Side-chain swaps in a minibinder against a Planctomycetota anti-sigma factor antagonist

The target was an anti-sigma factor antagonist from Planctomycetota.

Target sequence: MTTDSLYVTREVGDVTVVSFQQSQILDAMTIERMGTTLKALIEGKANGRFVFDFSHVTYMSSSALGMLIGLQRRILQEQAQLKLCGVRDDIMEVFRITKLDTVFDIYKDIRATTEAFRKNL

Starting binder sequence: SNPRRRLRRIESKYIDLRAELDRTIAEGQAAGGKAGIDWDALERIMFEIFQLLDEVRAIIRESPNDIAALRKEYPDNTLDEIDILIEVVQ

The predicted pose of the binder on its target:
């Protein structure tokens, strides 16, 4: 029903920080809804700066990875920027195996992402 | 059918998909960075990889002893990658 139960957004300067609240998001309809609302957020802020914070996420379904890939595609289409952070080590290994670590900008935490944005990285 | 033959077929497909994934990313980045990637291909390849993981899960449920024997036959890293992916991705 509500995106507030799936993720929380806040503004840090000109950066929109999306913090995922659920440790496990497995339901395909929930993921599709989350993807739709996140795409709308990205479209509503052309050239926007976004951070996705995964610090509460303990594993990633195939549907969630597909959603992320589609969101990065949309980020590029909107000439926006997306940085990920808080990715758990075992999930990071999936990114490395699949080369998704070269497709996304991944940082340790929110502070590292905002520092990178301040440096225009 | 024979789980050893099914797993060999899966491994062969995985190797091909990983090579295609590597090319898709490398060629896109050479052409224009992340924006140069063929995103339709990237999404399809990832989906196909995840389908292969489901096939391996089915073999593990059906034939766990044959899986153990086959892993001794193929000690290289391809099955290790698949095992890591299965553990983390659902």
């Amino acid at each position: 029903m509500t995106t507030d139960s799936l993720y929380v957004t806040r503004e840090v300067g000109d950066v929109t920080v999306v913090s995922f609240q659920q440790s496990q998001i497995l339901d395909a309809m929930t993921i599709e809804r989350m993807g739709t609302t996140l795409k709308a957020l990205i479209e509503g802020k052309a050239n926007g700066r976004f951070v996705f914070d995964f610090s509460h996420v303990t594993y990633m379904s195939s549907s969630a990875l597909g959603m992320l890939i589609g969101l990065q595609r949309r980020i590029l289409q909107e000439q926006a920027q997306l940085k990920l952070c808080g990715v758990r080590d075992d999930i990071m290994e999936v990114f490395r195996i699949t080369k998704l670590d070269t497709v996304f900008d991944i940082y340790k935490d929110i502070r590292a992402t905002t520092e990178a944005f301040r440096k225009n990285l | 059918s024979n789980p050893r033959r099914r797993l060999r077929r899966i491994e062969s497909k995985y190797i091909d998909l990983r090579a295609e994934l590597d090319r898709t990313i490398a060629e896109g980045q050479a052409a224009g960075g992340k924006a140069g990637i063929d995103w339709d291909a990237l999404e399809r390849i990832m989906f196909e990889i995840f389908q292969l993981l489901d096939e391996v899960r089915a073999i593990i449920r059906e034939s766990p002893n044959d899986i153990a024997a086959l892993r001794k036959e193929y000690p290289d890293n391809t099955l290790d990658e698949i095992d890591i992916l299965i553990e983390v991705v659902q």

All structures and changes in binding described here were computed, and none was checked by measurement.

The first mutant, E43F, was expected to weaken binding. In the starting design, Glu43 on the binder's second helix lay against the target's Ile69 and formed a salt bridge with its Arg73. Phenylalanine kept the Ile69 contact and reached the target's Gly66, but had no charge to offer the arginine. The ion pair was probably worth more than the added nonpolar surface, and the starting design remained the incumbent.

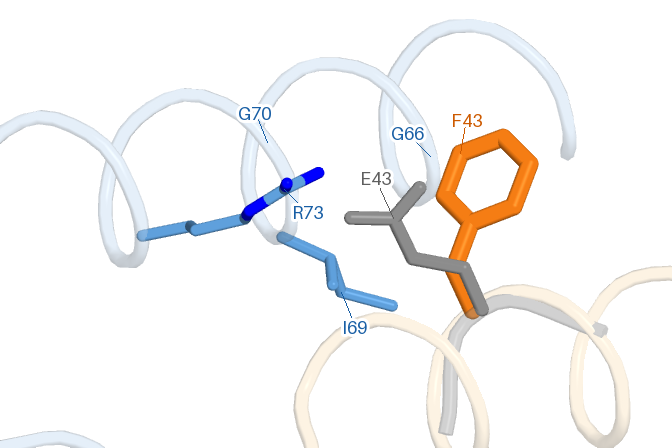
E43F near the target's Gly66, Ile69, Gly70 and Arg73, with the old side chain in gray, the new one in orange and target residues in blue. These views use one predicted model apiece and draw its polar contacts as dashes; the text follows the consensus of the predictions, so the two can differ.

Once L42F was made, the predicted interaction stayed about as strong as the incumbent's. Leu42, on the same helix, had rested on the target's Ile69, and the larger ring extended to Leu100 and Val103 as well. The binder's Leu21 gained contact with the target's Lys99, and its Asp22 formed a salt bridge there. However, binder Ile25 left target Val103, and binder Gln29 lost its hydrogen bond to the backbone of target Thr102. These changes may have canceled out, and Leu42 was retained.

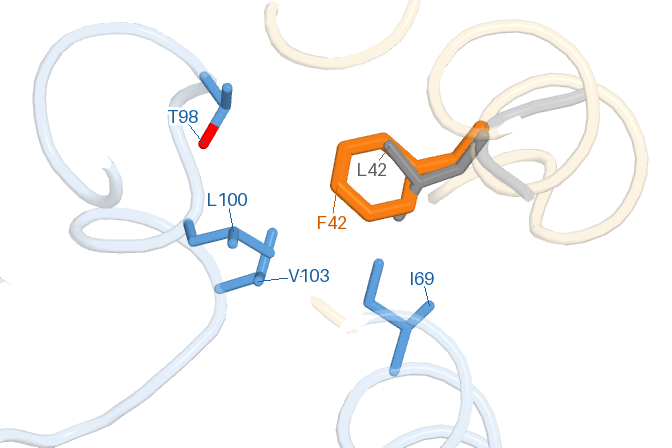
L42F with the target's Ile69, Thr98, Leu100 and Val103.

Given K34A, the model expected essentially unaltered binding. Lys34, in the loop after the binder's first helix, had touched the target's Leu76 and Val103, hydrogen-bonded to the Val103 backbone and paired with Asp105. Alanine kept only the Leu76 contact, while the binder's Ile37 settled against Val103. The lysine's polar contacts apparently added little net benefit, as can happen where water competes for them. The swap was not adopted.

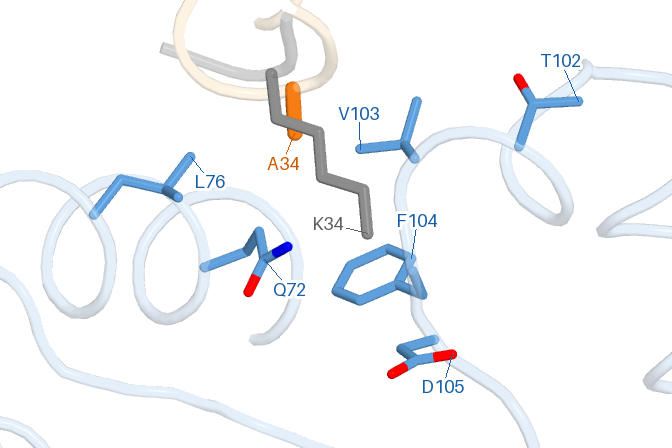
K34A with the target's Gln72, Leu76 and Thr102 through Asp105.

The pair Y14F and L85Q was expected to weaken binding. Position 14, on the binder's first helix, only grazed the target's Ile97 with either ring. Leu85, on the fourth helix, had sat firmly against the target's Val94 and Ile97, whereas glutamine hardly reached them. Among other shifts, the binder's Leu21, Ile25 and Val89 lost their contacts with the target's Thr98, Val103 and Ser62, respectively. A polar amide facing a hydrophobic patch was the likelier cause, although neither swap was tested alone. Both were dropped.

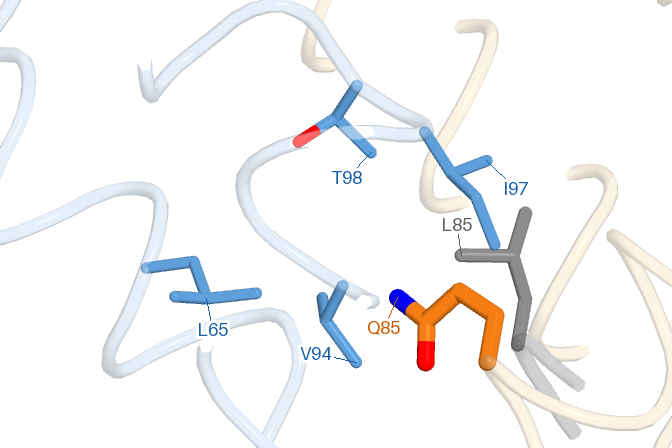
L85Q with the target's Leu65, Val94, Ile97 and Thr98.

With L85M in place, the modelled interaction was roughly preserved. Methionine covered the target's Val94 and Ile97 as leucine had, and the salt bridge between binder Asp22 and target Lys99 appeared again. The patch seemed to accept either nonpolar side chain, and the incumbent stood.

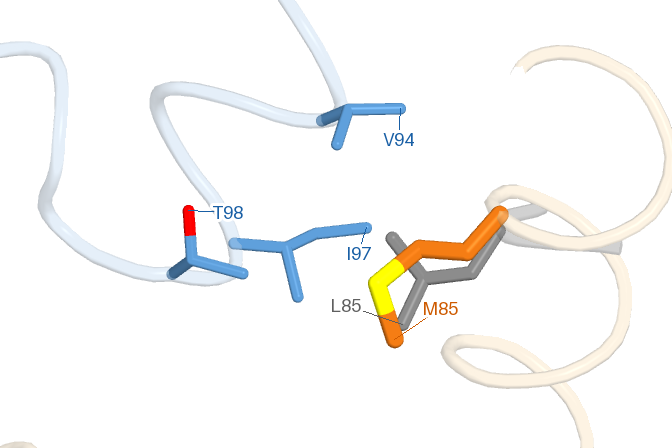
L85M with the target's Val94, Ile97 and Thr98.

Given K34V and I37T together, the model expected diminished binding. Valine at binder position 34 touched the target's Gln72 and Leu76 but gave up the lysine's contacts with Val103 and Asp105. In the same loop, position 37 only skimmed Val103 as either isoleucine or threonine. Alanine at 34 had shed the same contacts without penalty, but Ile37 had then moved onto Val103, something the smaller, more polar threonine did not do. That lost compensation was one possible explanation, and the strain of a branched valine in the loop was another. Neither swap was kept.

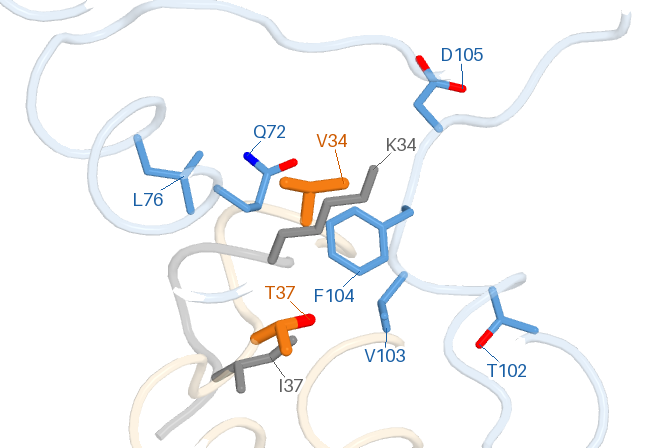
K34V and I37T with the target's Gln72, Leu76 and Thr102 through Asp105.

R18K was expected to improve binding. Arg18, on the binder's first helix, had donated a hydrogen bond to the backbone of the target's Ile97 while sitting near the like-charged Lys99. Lysine kept both features and also laid its chain against Ile97. The bridge from binder Asp22 to target Lys99 formed too, but it had also appeared in mutants that were no better. A closer fit of the slimmer side chain against Ile97 was therefore the more plausible explanation. This mutant became the incumbent.

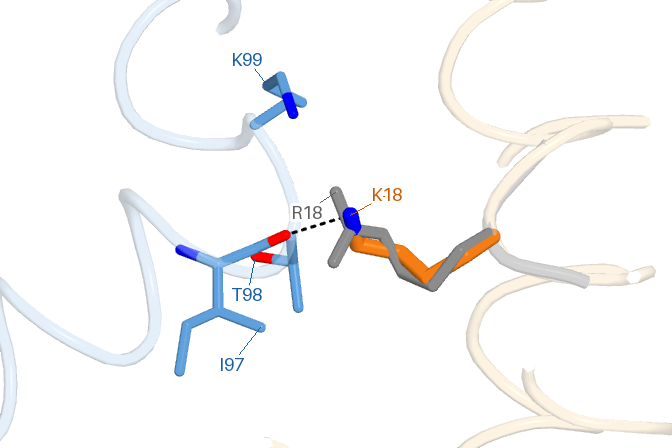
R18K with the target's Ile97, Thr98 and Lys99.

Once V89A was made on that background, the predicted interaction was undermined. Val89, in the binder's C-terminal tail, had nestled against the target's Ser62, Leu65 and Val94. Alanine lost this packing and was left with a hydrogen bond between its backbone and that of Ser62. A methyl group was probably too small to cover the hydrophobic site, and the swap was discarded.

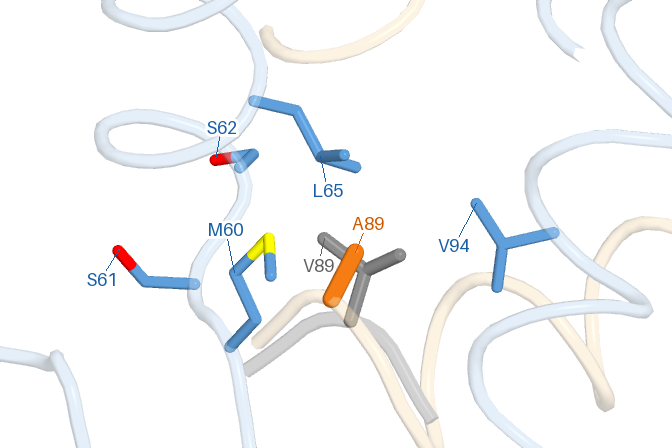
V89A with the target's Met60, Ser61, Ser62, Leu65 and Val94.

Given M46L, the model expected binding to be about unaltered. Met46, on the binder's second helix, had contacted the target's Ile69 and Thr98, and leucine added Leu100. Meanwhile, binder Lys18 stopped packing on target Ile97 and moved away from Lys99, and binder Val89 lost target Leu65. The local gain may have been offset by the looser packing elsewhere. Met46 stayed.

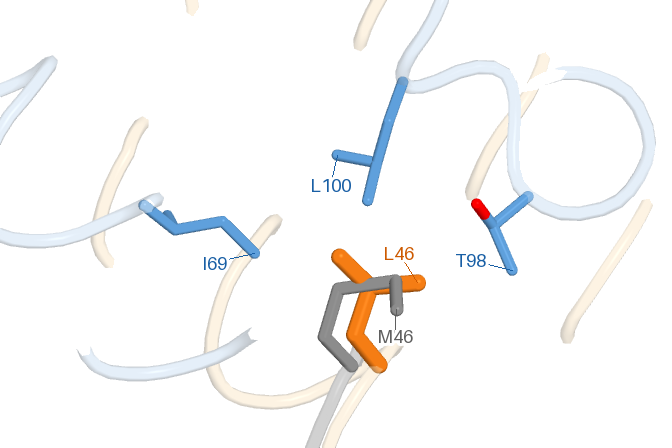
M46L with the target's Ile69, Thr98 and Leu100.

K34Q combined with V89L was expected to improve binding. Glutamine at binder position 34 gave up the salt bridge to the target's Asp105, but still touched Leu76 and Val103 and hydrogen-bonded to the backbone of Thr102 as well as Val103. The binder's Gln29 gained a further hydrogen bond to Thr102. In the tail, Leu89 kept the target's Leu65 and Val94 and exchanged Ser62 for the more hydrophobic Met60, while binder Gln90 came against target Ile25. Either the richer hydrogen bonding or the leucine's longer reach could have helped, and this mutant could not separate them. Both swaps passed into the new incumbent.

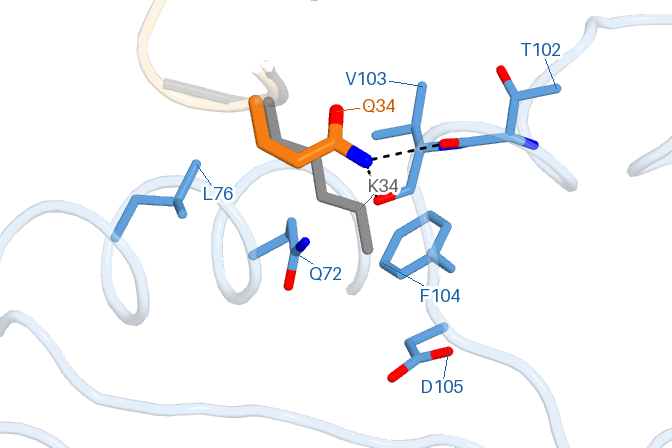
K34Q with the target's Gln72, Leu76 and Thr102 through Asp105.

Once L89Y was made, the modelled interaction was severely undermined. Tyrosine touched the target's Met60, Leu65 and Val94, as leucine had, and added Ser61 and Ser62. Across the interface, the binder's Ile37, Trp39 and Leu42 picked up nonpolar contacts, but its Gln29 and Gln34 each lost a hydrogen bond with the target's Thr102. These contacts did not readily account for so large a drop. The rigid, hydroxyl-bearing ring may have fitted poorly and shifted the binder. Leu89 was retained.

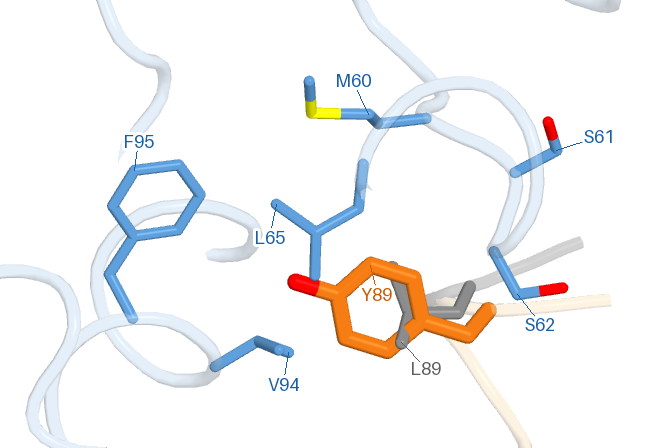
L89Y with the target's Met60, Ser61, Ser62, Leu65, Val94 and Phe95.

Given N77E, the model expected much the same binding. Position 77, on the binder's fourth helix, made no lasting contact with the target as either asparagine or glutamate, so the added charge had no evident partner there. The incumbent was unchanged.

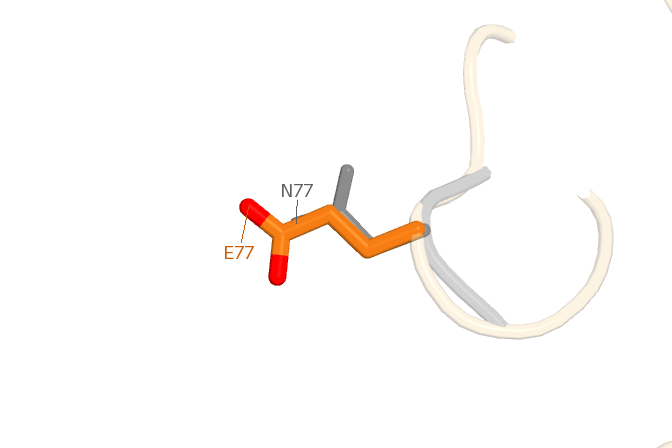
N77E, with no target residue near enough to be drawn.

G36A was expected to leave binding about as it was. This position lay in the binder loop that carried Gln34, but neither glycine nor alanine engaged the target. The loop seemed to tolerate the extra methyl group, and the swap was set aside.

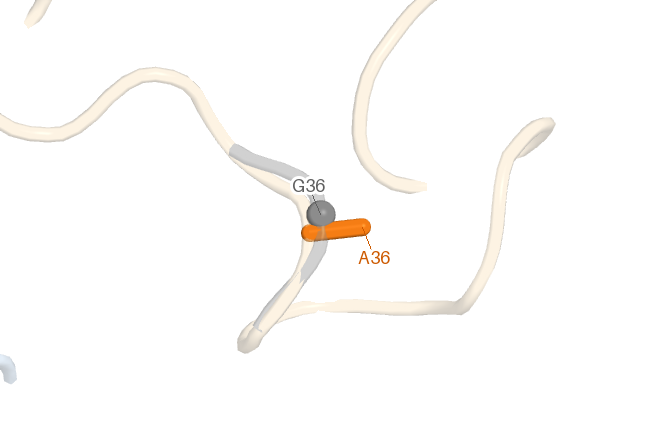
G36A, with no target residue within drawing range.

After P3A, the predicted interaction was likewise preserved. Position 3, at the start of the binder's first helix, was clear of the target before and after. A distant contact appeared between binder Ile84 and target Glu93 without apparent benefit, and Pro3 stayed.

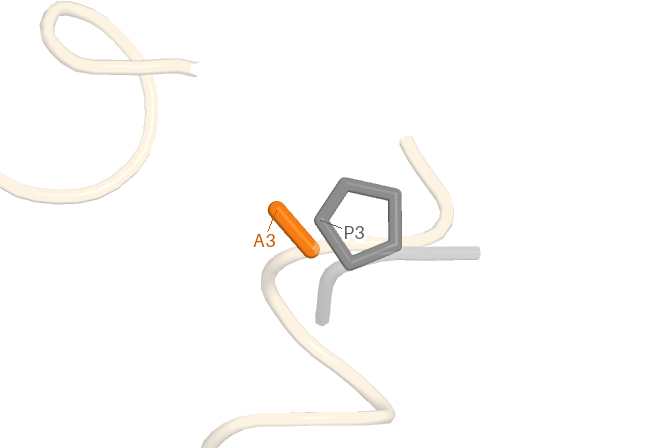
P3A, shown without target residues because none lay close by.

Given Q34K and D80E, the model expected binding comparable to the incumbent's. Restoring lysine in the binder loop recovered the salt bridge with the target's Asp105, at the cost of the hydrogen bond from position 34 to the Thr102 backbone and the one that Gln29 had gained. Position 80, on the fourth helix, had no stable target contact with either acid. The two polar arrangements at position 34 looked roughly equivalent, and neither swap was taken up.

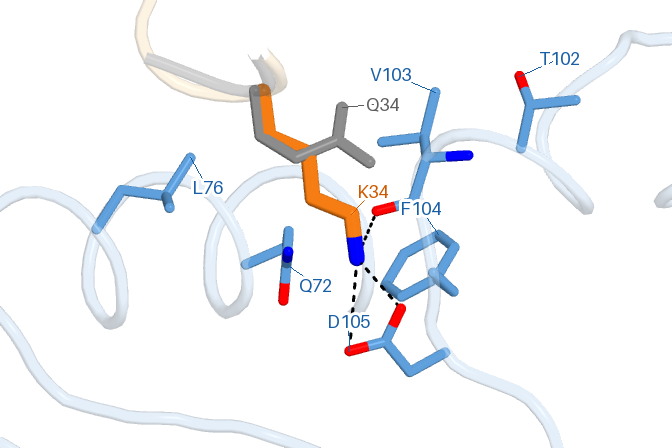
Q34K, from the mutant that also carried D80E, with the target's Gln72, Leu76 and Thr102 through Asp105.

Q34K paired with I67V was also expected to leave binding about the same. Lysine made the same trade of Thr102 hydrogen bonds for the target's Asp105, and position 67, on the binder's third helix, remained away from the target. Together, the two reversions suggested that V89L had supplied most of the earlier gain, although each carried a second swap. The incumbent kept Gln34 and Ile67.

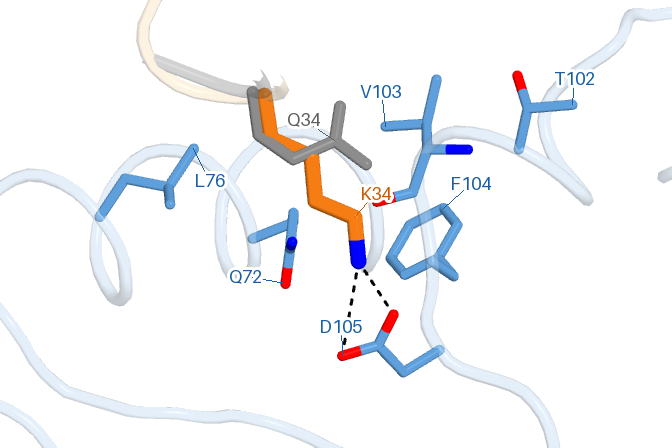
Q34K, from the mutant that also carried I67V, with the target's Gln72, Leu76 and Thr102 through Asp105.

Once E81K was made, the predicted interaction was weakened. Both glutamate and lysine at this position on the binder's fourth helix lay against the target's Ile97, so the local contact did not explain the result. Further away, binder Leu89 slid from target Met60 to Ser61, binder Gln90 left target Ile25, and binder Gln34 traded its hydrogen bond with the target's Thr102 backbone for one with Gln72. The charge reversal may have disturbed how the helix and tail were seated. Glu81 was kept.

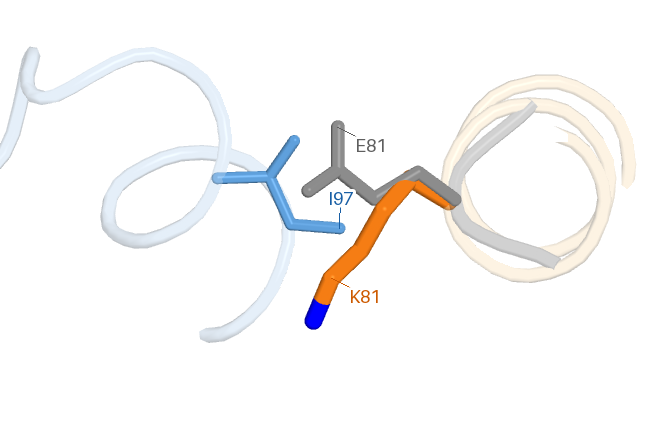
E81K with the target's Ile97.

Given Y14R and L85R, the model expected greatly diminished binding. Arginine at binder position 14 lost the tyrosine's faint contact with the target's Ile97. Arginine at 85 lost Ile97 too and scarcely touched Val94. The binder's Lys18 also gave up its packing and hydrogen bond at Ile97, and its Gln29 lost a hydrogen bond to the target's Thr102. The cost of placing a charge against a hydrophobic patch would fit the results with glutamine and methionine at 85, though Y14R may have contributed. Both swaps were rejected.

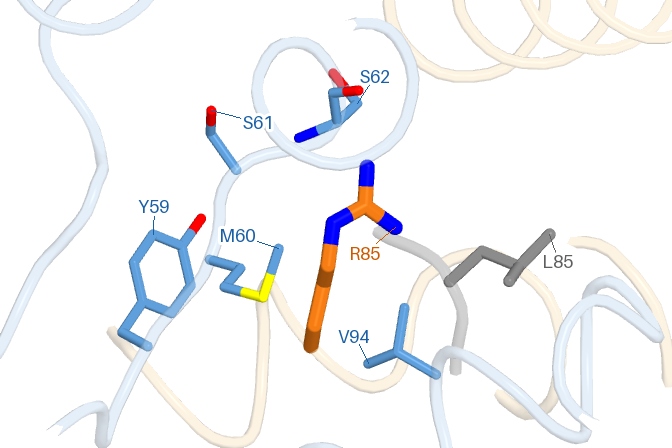
L85R, with the old binder overlaid on the new pose, alongside the target's Tyr59, Met60, Ser61, Ser62 and Val94.

The best design overall carried R18K, K34Q and V89L. It was predicted to bind better than the starting design, and its interface was modelled with confidence.

Final binder sequence: SNPRRRLRRIESKYIDLKAELDRTIAEGQAAGGQAGIDWDALERIMFEIFQLLDEVRAIIRESPNDIAALRKEYPDNTLDEIDILIEVLQ

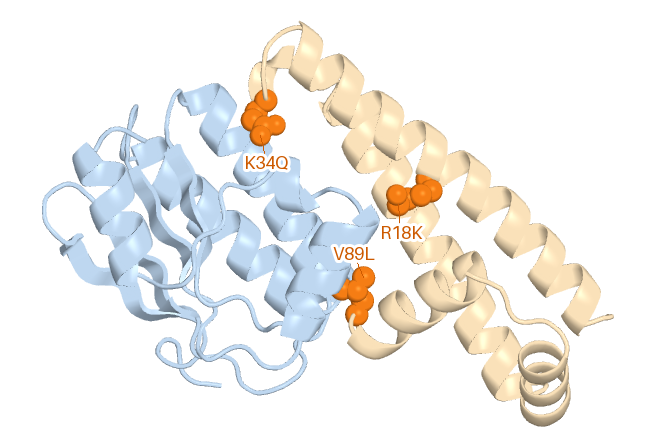
The final complex, with the target in pale blue, the binder in pale orange and the side chains that differ from the start as orange spheres.

For this target, the predictions favored well-fitted nonpolar side chains supported by polar contacts. At binder position 89, leucine suited the site formed by the target's Met60, Leu65 and Val94, whereas alanine appeared too small and tyrosine fared far worse. Position 85 took leucine or methionine against the target's Val94 and Ile97, and mutants with glutamine or arginine there lost ground, each alongside a swap at 14. The binder's Trp39 and Met46 covered the target's Ile69 and its neighbors, with leucine also acceptable at 46. Trp39 was never varied, nor were the binder's Leu21, Ile25, Phe50, Ile84 and Val88, so their importance could only be inferred from their packing.

Among the binder's polar positions, the predictions favored lysine over arginine at 18, beside the target's Ile97, glutamate over phenylalanine at 43, opposite the target's Arg73, and glutamate over lysine at 81. Position 34 accepted glutamine, lysine or alanine, although valine combined with threonine at 37 did worse. Swaps away from the interface brought no predicted gain. The predictions argued against giving up the Glu43 salt bridge, putting polar or charged groups against the target's Val94 and Ile97, and assuming that a larger side chain would help simply because it touched more of the target.